Biochemist: A phenylalanine sits almost at the tip of the target chain, in a site rich in arginines. The target is a Sorangium protein similar to the transcription negative regulator ChrR, with this sequence: MPVQLPFIIANVATMAAHPESVPWRRLREGVEIHRLYGSSDAGASAALLRYAPGASVPQHVHRGHEHIFVLTGSQSDERGHHRAGTLVMNAPGSRHSVSSAEGCIVLAIWEQPVVFI

The starting design is a 92-residue minibinder: DKALEKEIKSLWKLDRKLLKKDGDRIIKKVEGKSVKEAEKIFKREFKKAGFSPSHAKNLAANWAGMSLDDIKEMAEAAKKGVDSPLLKSGIQ

This is the structural model for those sequences.
């Protein structure tokens, strides 16, 4: 369903602060998702991702810009350890894997879906 | 990047071909296994099917973290010759 008017989500920080009220869906082992807008098929989308302690996402390729804002906890990739308050940008063509020893909630914004290859 | 998109489409073709030909058999092998055990089985099957070492490694890690129902859905789509969002998107 295309978005034809301004799309406003007023409570993203509140969702991260009170995660028990968010309707998480299992994305994969140890990682849950709450999609905010867009679809997984093509084009722009955004979601909250929740990593359980010890969870990881295997290497994937970015087809467009990916912006990750860490809302709670922390996560690590090949470029370092990213605590809450950190904004990470992953450029098109880049590849990385992500892990979270303590667990985290992040806001993810994608220009295009990522690909596991 | 044209080269990246060509690589992605080529690998998706290999994945669909494997799912159509061997998907049900592989699904039975991983049923009831831990994530780590499933990952090893997927990796072995992908290498046997001729996937490059890097694609076999990355795809095995991805599929091992997916639910078995999602993998079954990909296999059914491949048999019907239709695209599956689960195959083409890394983050559903």
């Amino acid at each position: 369903m295309p978005v034809q008017l301004p799309f406003i989500i007023a409570n993203v920080a509140t969702m991260a602060a009170h995660p028990e009220s968010v309707p998480w869906r299992r994305l994969r082992e140890g990682v849950e998702i709450h999609r905010l807008y867009g679809s997984s098929d093509a084009g722009a989308s955004a979601a909250l991702l929740r990593y359980a302690p010890g969870a990881s996402v295997p290497q994937h390729v970015h087809r467009g810009h990916e912006h990750i804002f860490v809302l709670t906890g922390s996560q690590s990739d090949e470029r370092g350890h990213h605590r809450a308050g950190t904004l990470v940008m992953n450029a098109p063509g880049s590849r990385h894997s992500v892990s979270s020893a303590e667990g985290c909630i992040v806001l993810a914004i994608w220009e295009q879906p990522v690909v596991f290859i | 990047d044209k080269a990246l998109e060509k690589e992605i489409k080529s690998l998706w073709k290999l994945d669909r071909k494997l799912l159509k030909k061997d998907g049900d058999r592989i699904i039975k092998k991983v049923e009831g296994k831990s994530v780590k055990e499933a990952e090893k089985i997927f990796k072995r099957e992908f290498k046997k099917a001729g996937f490059s070492p890097s694609h076999a490694k990355n795809l095995a890690a991805n599929w091992a973290g997916m639910s078995l129902d999602d993998i079954k859905e990909m296999a059914e789509a491949a048999k019907k010759g239709v695209d599956s969002p689960l195959l083409k998107s890394g983050i559903q």

How do they meet?

Structural biologist: All structures and binding effects here are computed, not measured. The binder's first helix lies against target Val61, Arg63, Arg95, Val115 and Ile117. Its third helix meets target Arg28, Pro58 and that phenylalanine, Phe116, while its tail loop reaches target Leu27, Arg35 and Val114.

Biochemist: What happens in the first round, with A61K and Q92P?

Structural biologist: The pair is predicted to improve binding and becomes the reference, the design that further changes are made from and compared with. In the binder's third helix, Lys61 keeps alanine's contacts with target Arg28 and Pro58. At the tail's end, Pro92 retains a backbone hydrogen bond to target Arg35, though here not to Arg25, and rests against target Leu27. That nonpolar contact may help, but neither change is tested alone.

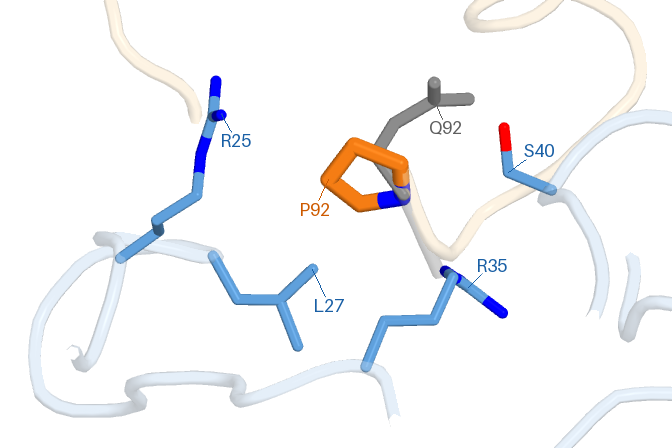
Q92P beside target Arg25, Leu27 and Arg35, with the old side chain gray, the new one orange and target residues blue. The close-ups each come from a single predicted structure, whose polar contacts are dashed; the text goes by what most predictions agree on, which may be fewer bonds.

Biochemist: What does S67L do?

Structural biologist: Predicted binding is stronger, so it joins the reference. Serine in this binder loop only grazes target Arg26, whereas leucine lies against it. Arginine has a hydrocarbon stem below its charged tip, which plausibly suits leucine. Binder Gly65 loses its backbone bond to that arginine, while binder Ile91 recovers one to target Arg35.

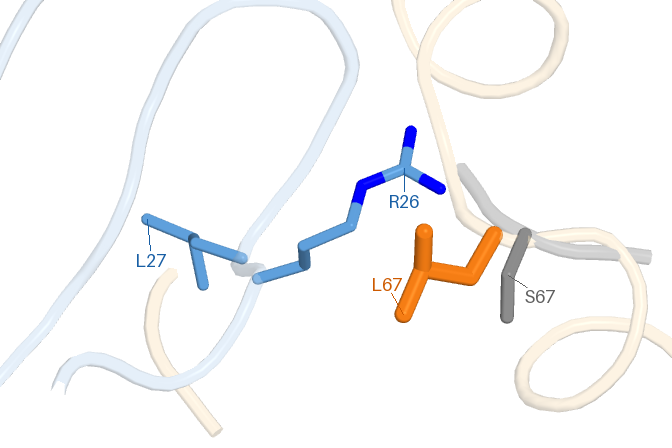
S67L with target Arg26 and Leu27.

Biochemist: And G90M, in the tail?

Structural biologist: The predicted effect is negative, and glycine stays. Methionine makes contact with target Val114 and Phe116, but glycine's backbone hydrogen bond with Val114 disappears, as do the tail's bonds to target Arg25 and Arg35. The added bulk apparently costs more in fit than it returns in packing.

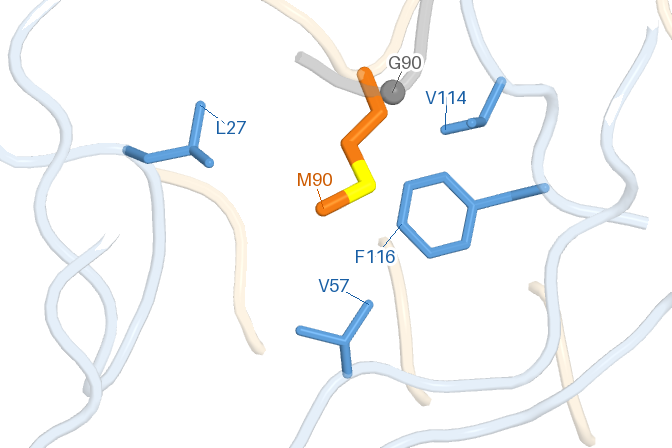
G90M near target Leu27, Val114 and Phe116.

Biochemist: How do W12L, L67Q and S89L fare together?

Structural biologist: They are predicted to be very damaging and are dropped. In the first helix, Leu12 fails to keep tryptophan's contact with target Val115. Binder Gln67 still meets target Arg26. In the tail, Leu89 trades serine's hydrogen bond to target Ser40 for wider packing, and neighbouring Gly90 loses its backbone bond. This round alone cannot apportion the blame.

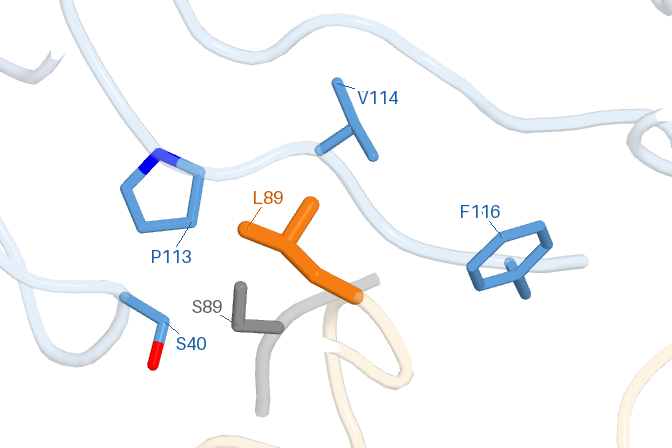
S89L among target Ser40, Pro113 and Val114.

Biochemist: What about G65D, in the third helix?

Structural biologist: Predicted binding is much weaker, so the reference stands. Aspartate forms a salt bridge with target Arg28 and keeps the backbone bond with target Glu29. However, binder Lys61 loses its bond to Arg28, and binder Leu59 comes away from target Phe116 and Ile117. Glycine probably allows a close approach that a salt bridge cannot make up for.

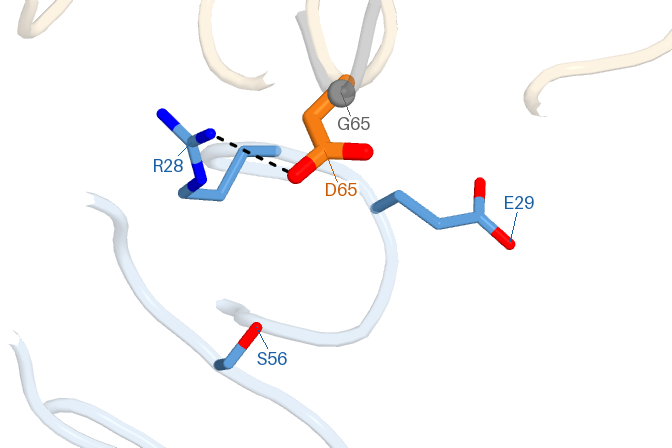
G65D next to target Arg28 and Glu29.

Biochemist: What comes of H55T, N62F and I71L?

Structural biologist: The set is predicted to impair binding severely and is discarded. In the third helix, Phe62 still touches target Phe116 but loses asparagine's hydrogen bonding to target Arg28, and the tail sheds backbone bonds too. Binder position 55 stays marginal, and position 71, in the fourth helix, has no lasting target contact either way. I suspect the lost polar link, though it is not isolated.

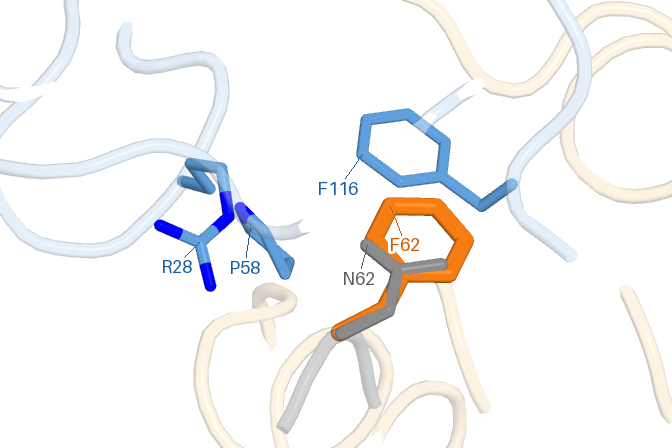
N62F with target Arg28, Pro58 and Phe116.

Biochemist: And H55T paired with S89A?

Structural biologist: That is predicted to be tolerated, with binding about level, so the reference is unchanged. Binder Thr55, like histidine, just brushes target Ile117. Binder Ala89 gives up the hydrogen bond to target Ser40 but sits against Ser40 and Asp41, suggesting that the serine hydroxyl is dispensable.

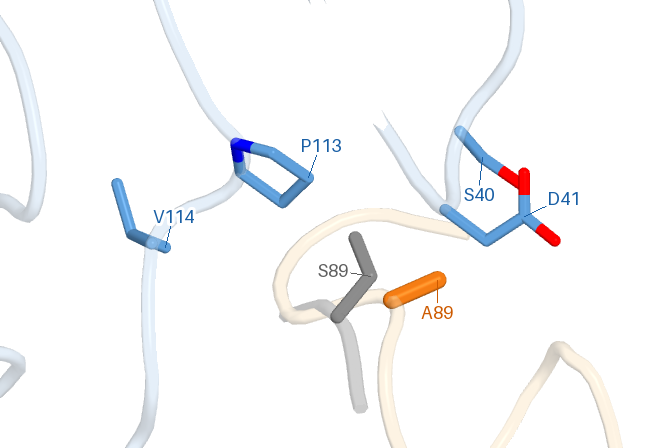
S89A beside target Ser40, Asp41 and Pro113.

Biochemist: How does the round with L67S and P92L go?

Structural biologist: Predicted binding is weaker, and neither is kept. Binder Ser67 again hardly reaches target Arg26, undoing the earlier gain. Binder Leu92 lacks proline's contact with target Leu27 and its backbone bond to target Arg25. Proline's rigid ring may help position the tail, although the return to serine could explain the decline by itself.

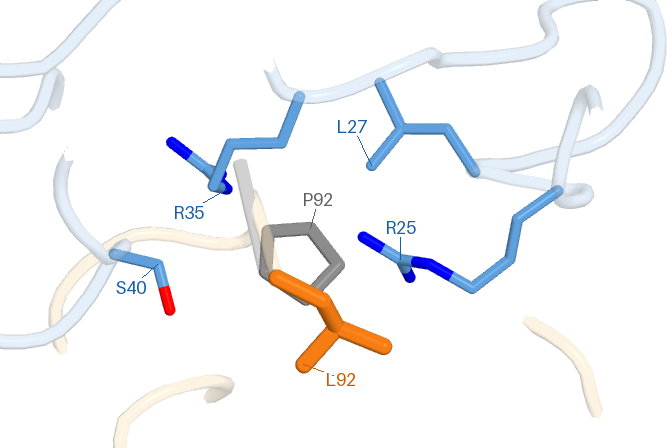
P92L near target Arg25, Leu27 and Arg35.

Biochemist: What does K61Y give?

Structural biologist: Its predicted effect is strongly negative, and lysine remains. Binder Lys61 lies against target Pro58, with its backbone bonded to target Arg28. With tyrosine, the binder cannot be placed reliably, so the new contacts are unknown. A broad ring may fit poorly where alanine and flexible lysine both can sit.

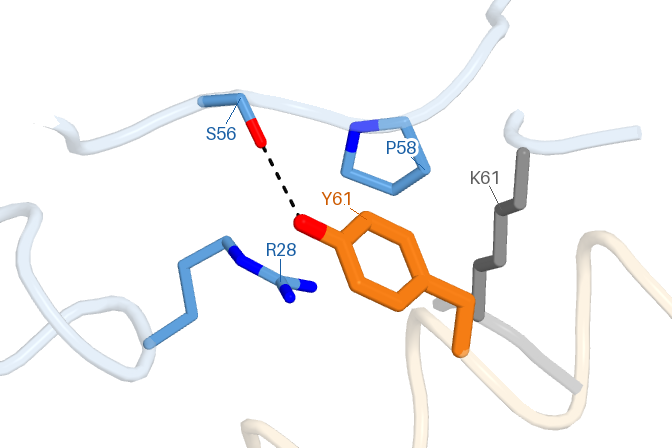
K61Y with target Arg28, Ser56 and Pro58.

Biochemist: What about N58I, L59F and I91L?

Structural biologist: Together they are predicted to be highly damaging, and none carries forward. In the reference, binder Asn58 hydrogen-bonds to the backbone of target Gln59, binder Leu59 touches target Phe116 and Ile117, and binder Ile91 nestles against target Leu27 and Trp110. No trustworthy arrangement emerges for the variant, so contacts cannot identify the cause.

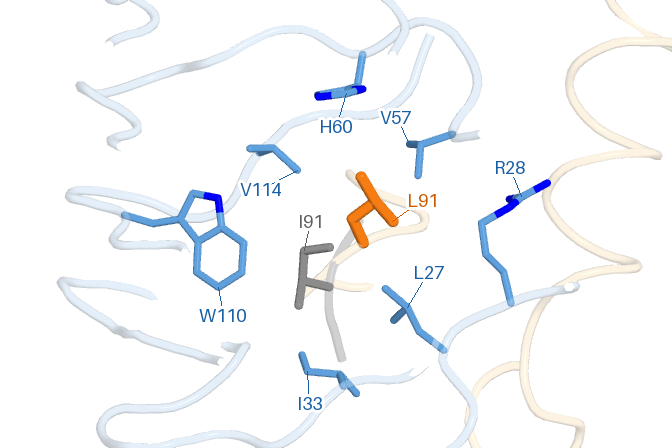
I91L among target Leu27, Ile33, Trp110 and Val114.

Biochemist: And N58D alone?

Structural biologist: Predicted binding is far weaker, so asparagine stays. This third-helix residue loses its hydrogen bond to target Gln59 and nearly all contact with Gln59 and Ile117. Aspartate is about the same size, but it is charged and cannot donate a hydrogen bond from its side chain. The target backbone here seems to prefer a neutral amide.

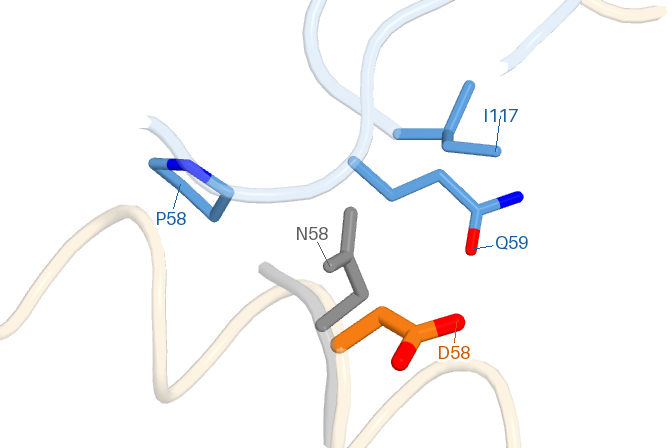
N58D beside target Pro58, Gln59 and Ile117.

Biochemist: What does W12L do by itself?

Structural biologist: It is predicted to impair binding greatly and is rejected. Binder Trp12 rests on target Val115, while leucine finds no stable partner, and the distant tail loses backbone bonds as well. The large indole probably supplies reach that leucine lacks. This change could be enough to explain the earlier triple containing it.

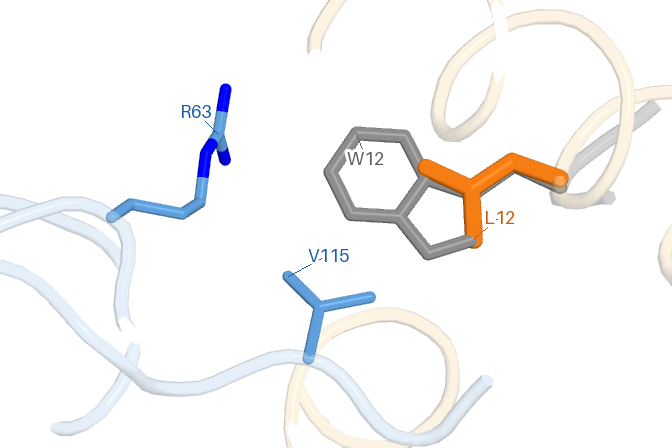
W12L with target Arg63 and Val115.

Biochemist: How about H55N with N58G?

Structural biologist: The predicted effect is negative, leaving the reference as it is. Binder Asn55 remains at the fringe of target Ile117. Binder Gly58 has no side chain to bond to target Gln59, and only skims the surface. That fits a need for asparagine at 58, though H55N may contribute.

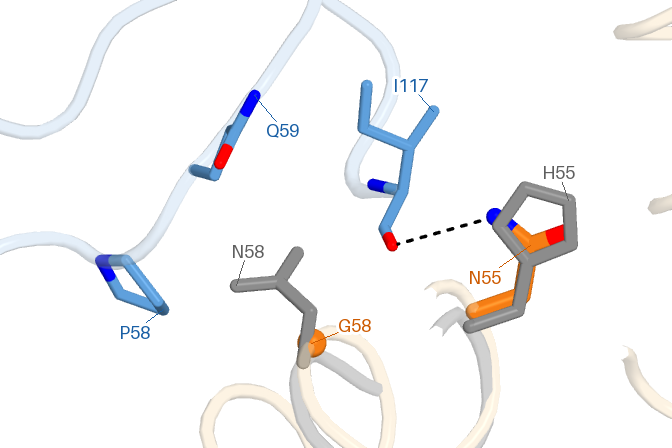
N58G and H55N near target Pro58, Gln59 and Ile117.

Biochemist: What follows from R25K, K29A and L59Q?

Structural biologist: The trio is predicted to be advantageous and becomes the reference. Binder positions 25 and 29, in the first helix, have no persistent target contact before or after. Binder Gln59 largely gives up leucine's packing against target Phe116 and Ile117. Elsewhere, binder Glu7 gains contact with target Ile117 and binder Ile91 with target Pro113, while some other tail contacts lapse. The contacts do not clearly explain the gain, and no single change can claim it.

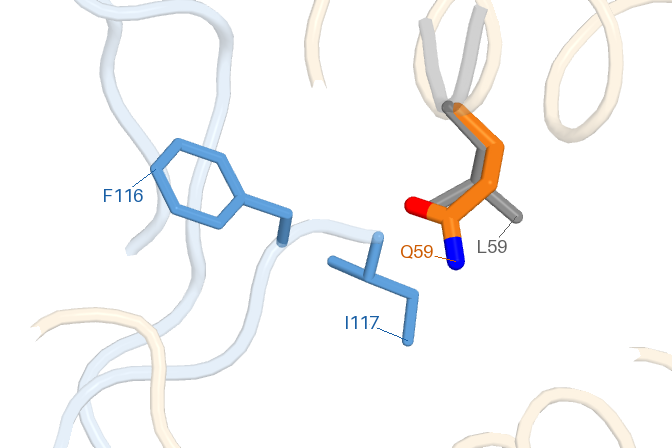
L59Q with target Phe116 and Ile117.

Biochemist: And N62F, S89A and G90F?

Structural biologist: They are predicted to impair binding and are set aside. Binder Phe62 keeps its backbone bond to target Arg28 but lacks asparagine's side-chain bond, and binder Ala89 loses the bond to target Ser40. Binder Phe90 reaches target Leu27 and Phe116 without the backbone pairing to Val114. Extra nonpolar contact seems a poor exchange for these hydrogen bonds.

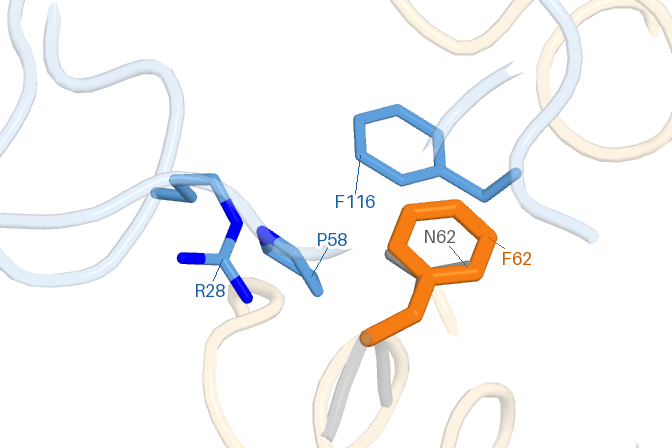
N62F beside target Arg28, Pro58 and Phe116.

Biochemist: What happens with K61L, G90F and I91H?

Structural biologist: Predicted binding is weaker, so the reference holds. Binder Leu61 preserves lysine's contacts. This time binder Phe90 packs widely and keeps the bond with target Val114, so bulk does not always break it. Binder His91 hydrogen-bonds to target Arg35 but leaves target Trp110 and Pro113. Losing isoleucine's hydrophobic fit is a plausible cause, though it is not tested separately.

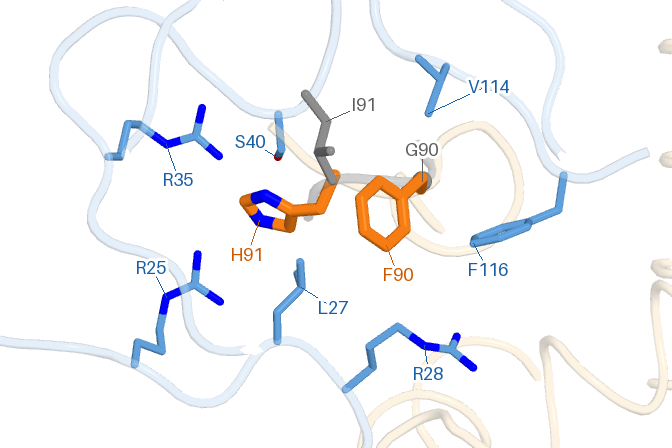
I91H and G90F among target Leu27, Arg35, Ser40, Val114 and Phe116.

Biochemist: How do I8Q, H55Y and N58E turn out?

Structural biologist: Their predicted effect is sharply negative, and they are not adopted. The variant has no dependable bound structure. In the reference, binder Ile8 lies against target Arg63 and Val115, and binder Asn58 bonds to the backbone of target Gln59 and Ile117. Making the former polar and the latter charged might spoil both patches, and the role of tyrosine at peripheral position 55 is unknown.

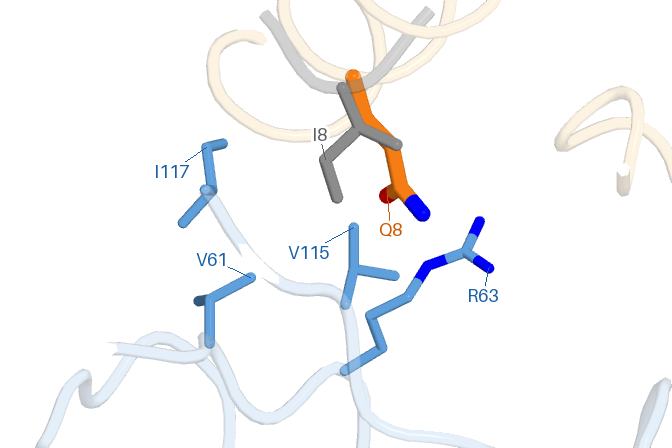
I8Q, with the variant overlaid on the earlier design's pose, near target Val61, Arg63, Val115 and Ile117.

Biochemist: What about W12R, V35S and L67P?

Structural biologist: These are predicted to be severely damaging and are left out. Binder Arg12 bonds to the backbone of target Phe116 instead of covering Val115. In the second helix, Ser35 swaps valine's packing against target Glu29 for a hydrogen bond, while binder Pro67 still touches target Arg26. The tail's contacts also rearrange. Losing tryptophan is a likely contributor, given W12L.

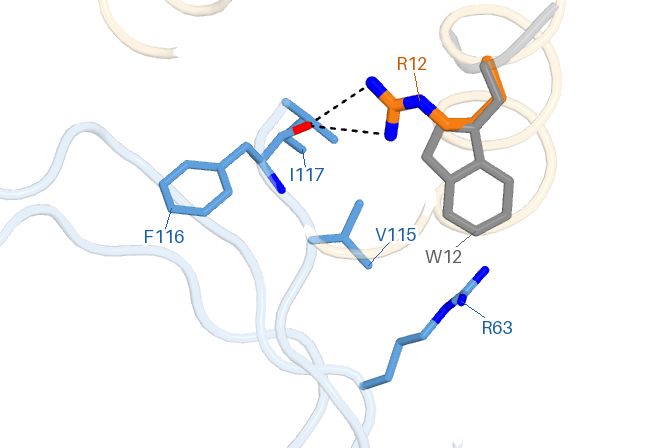
W12R with target Arg63, Val115 and Phe116.

Biochemist: Which design comes out best overall?

Structural biologist: The one carrying R25K, K29A, L59Q, A61K, S67L and Q92P. Its predicted binding is much stronger than the starting design's, and its interface is modelled with confidence. Its sequence is: DKALEKEIKSLWKLDRKLLKKDGDKIIKAVEGKSVKEAEKIFKREFKKAGFSPSHAKNQAKNWAGMLLDDIKEMAEAAKKGVDSPLLKSGIP

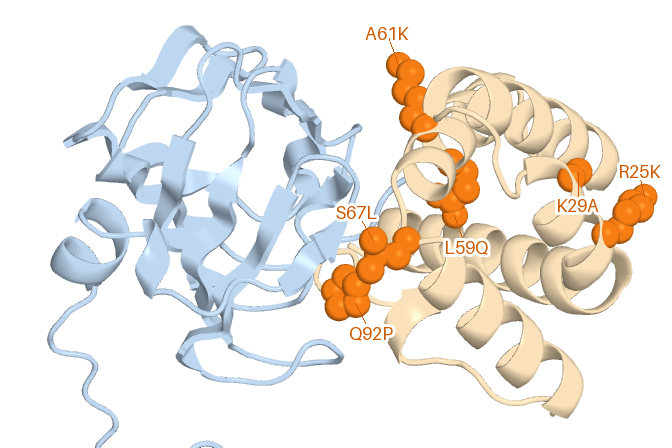
The whole final complex, with the target pale blue, the binder pale orange and side chains that differ from the start as orange spheres.

Biochemist: So what does this target want from a binder?

Structural biologist: The predictions favor hydrophobic contacts combined with closely fitted hydrogen bonds. Single changes give the clearest evidence: a large aromatic at binder position 12 against target Val115, a neutral amide at 58 for the target backbone, and leucine at 67 along target Arg26. They also favor glycine over aspartate at 65 and over methionine at 90, where the two backbones meet, and lysine over tyrosine at 61.

Combined changes suggest, less firmly, keeping binder Asn62 for target Arg28, Ile8 for target Val115, Ile91 for target Trp110 and Pro92 for target Leu27. Binder Glu5 and Glu7 form salt bridges with target Arg63 and Arg95 but are never varied. There is some latitude at binder positions 55, 59 and 89, which accept threonine, glutamine and alanine respectively.

The predictions argue against shrinking the binder's Trp12, crowding its interface glycines, or trading its amide hydrogen bonds for bulk. Even with so many arginines on the target, they disfavor aspartate at binder positions 58 and 65.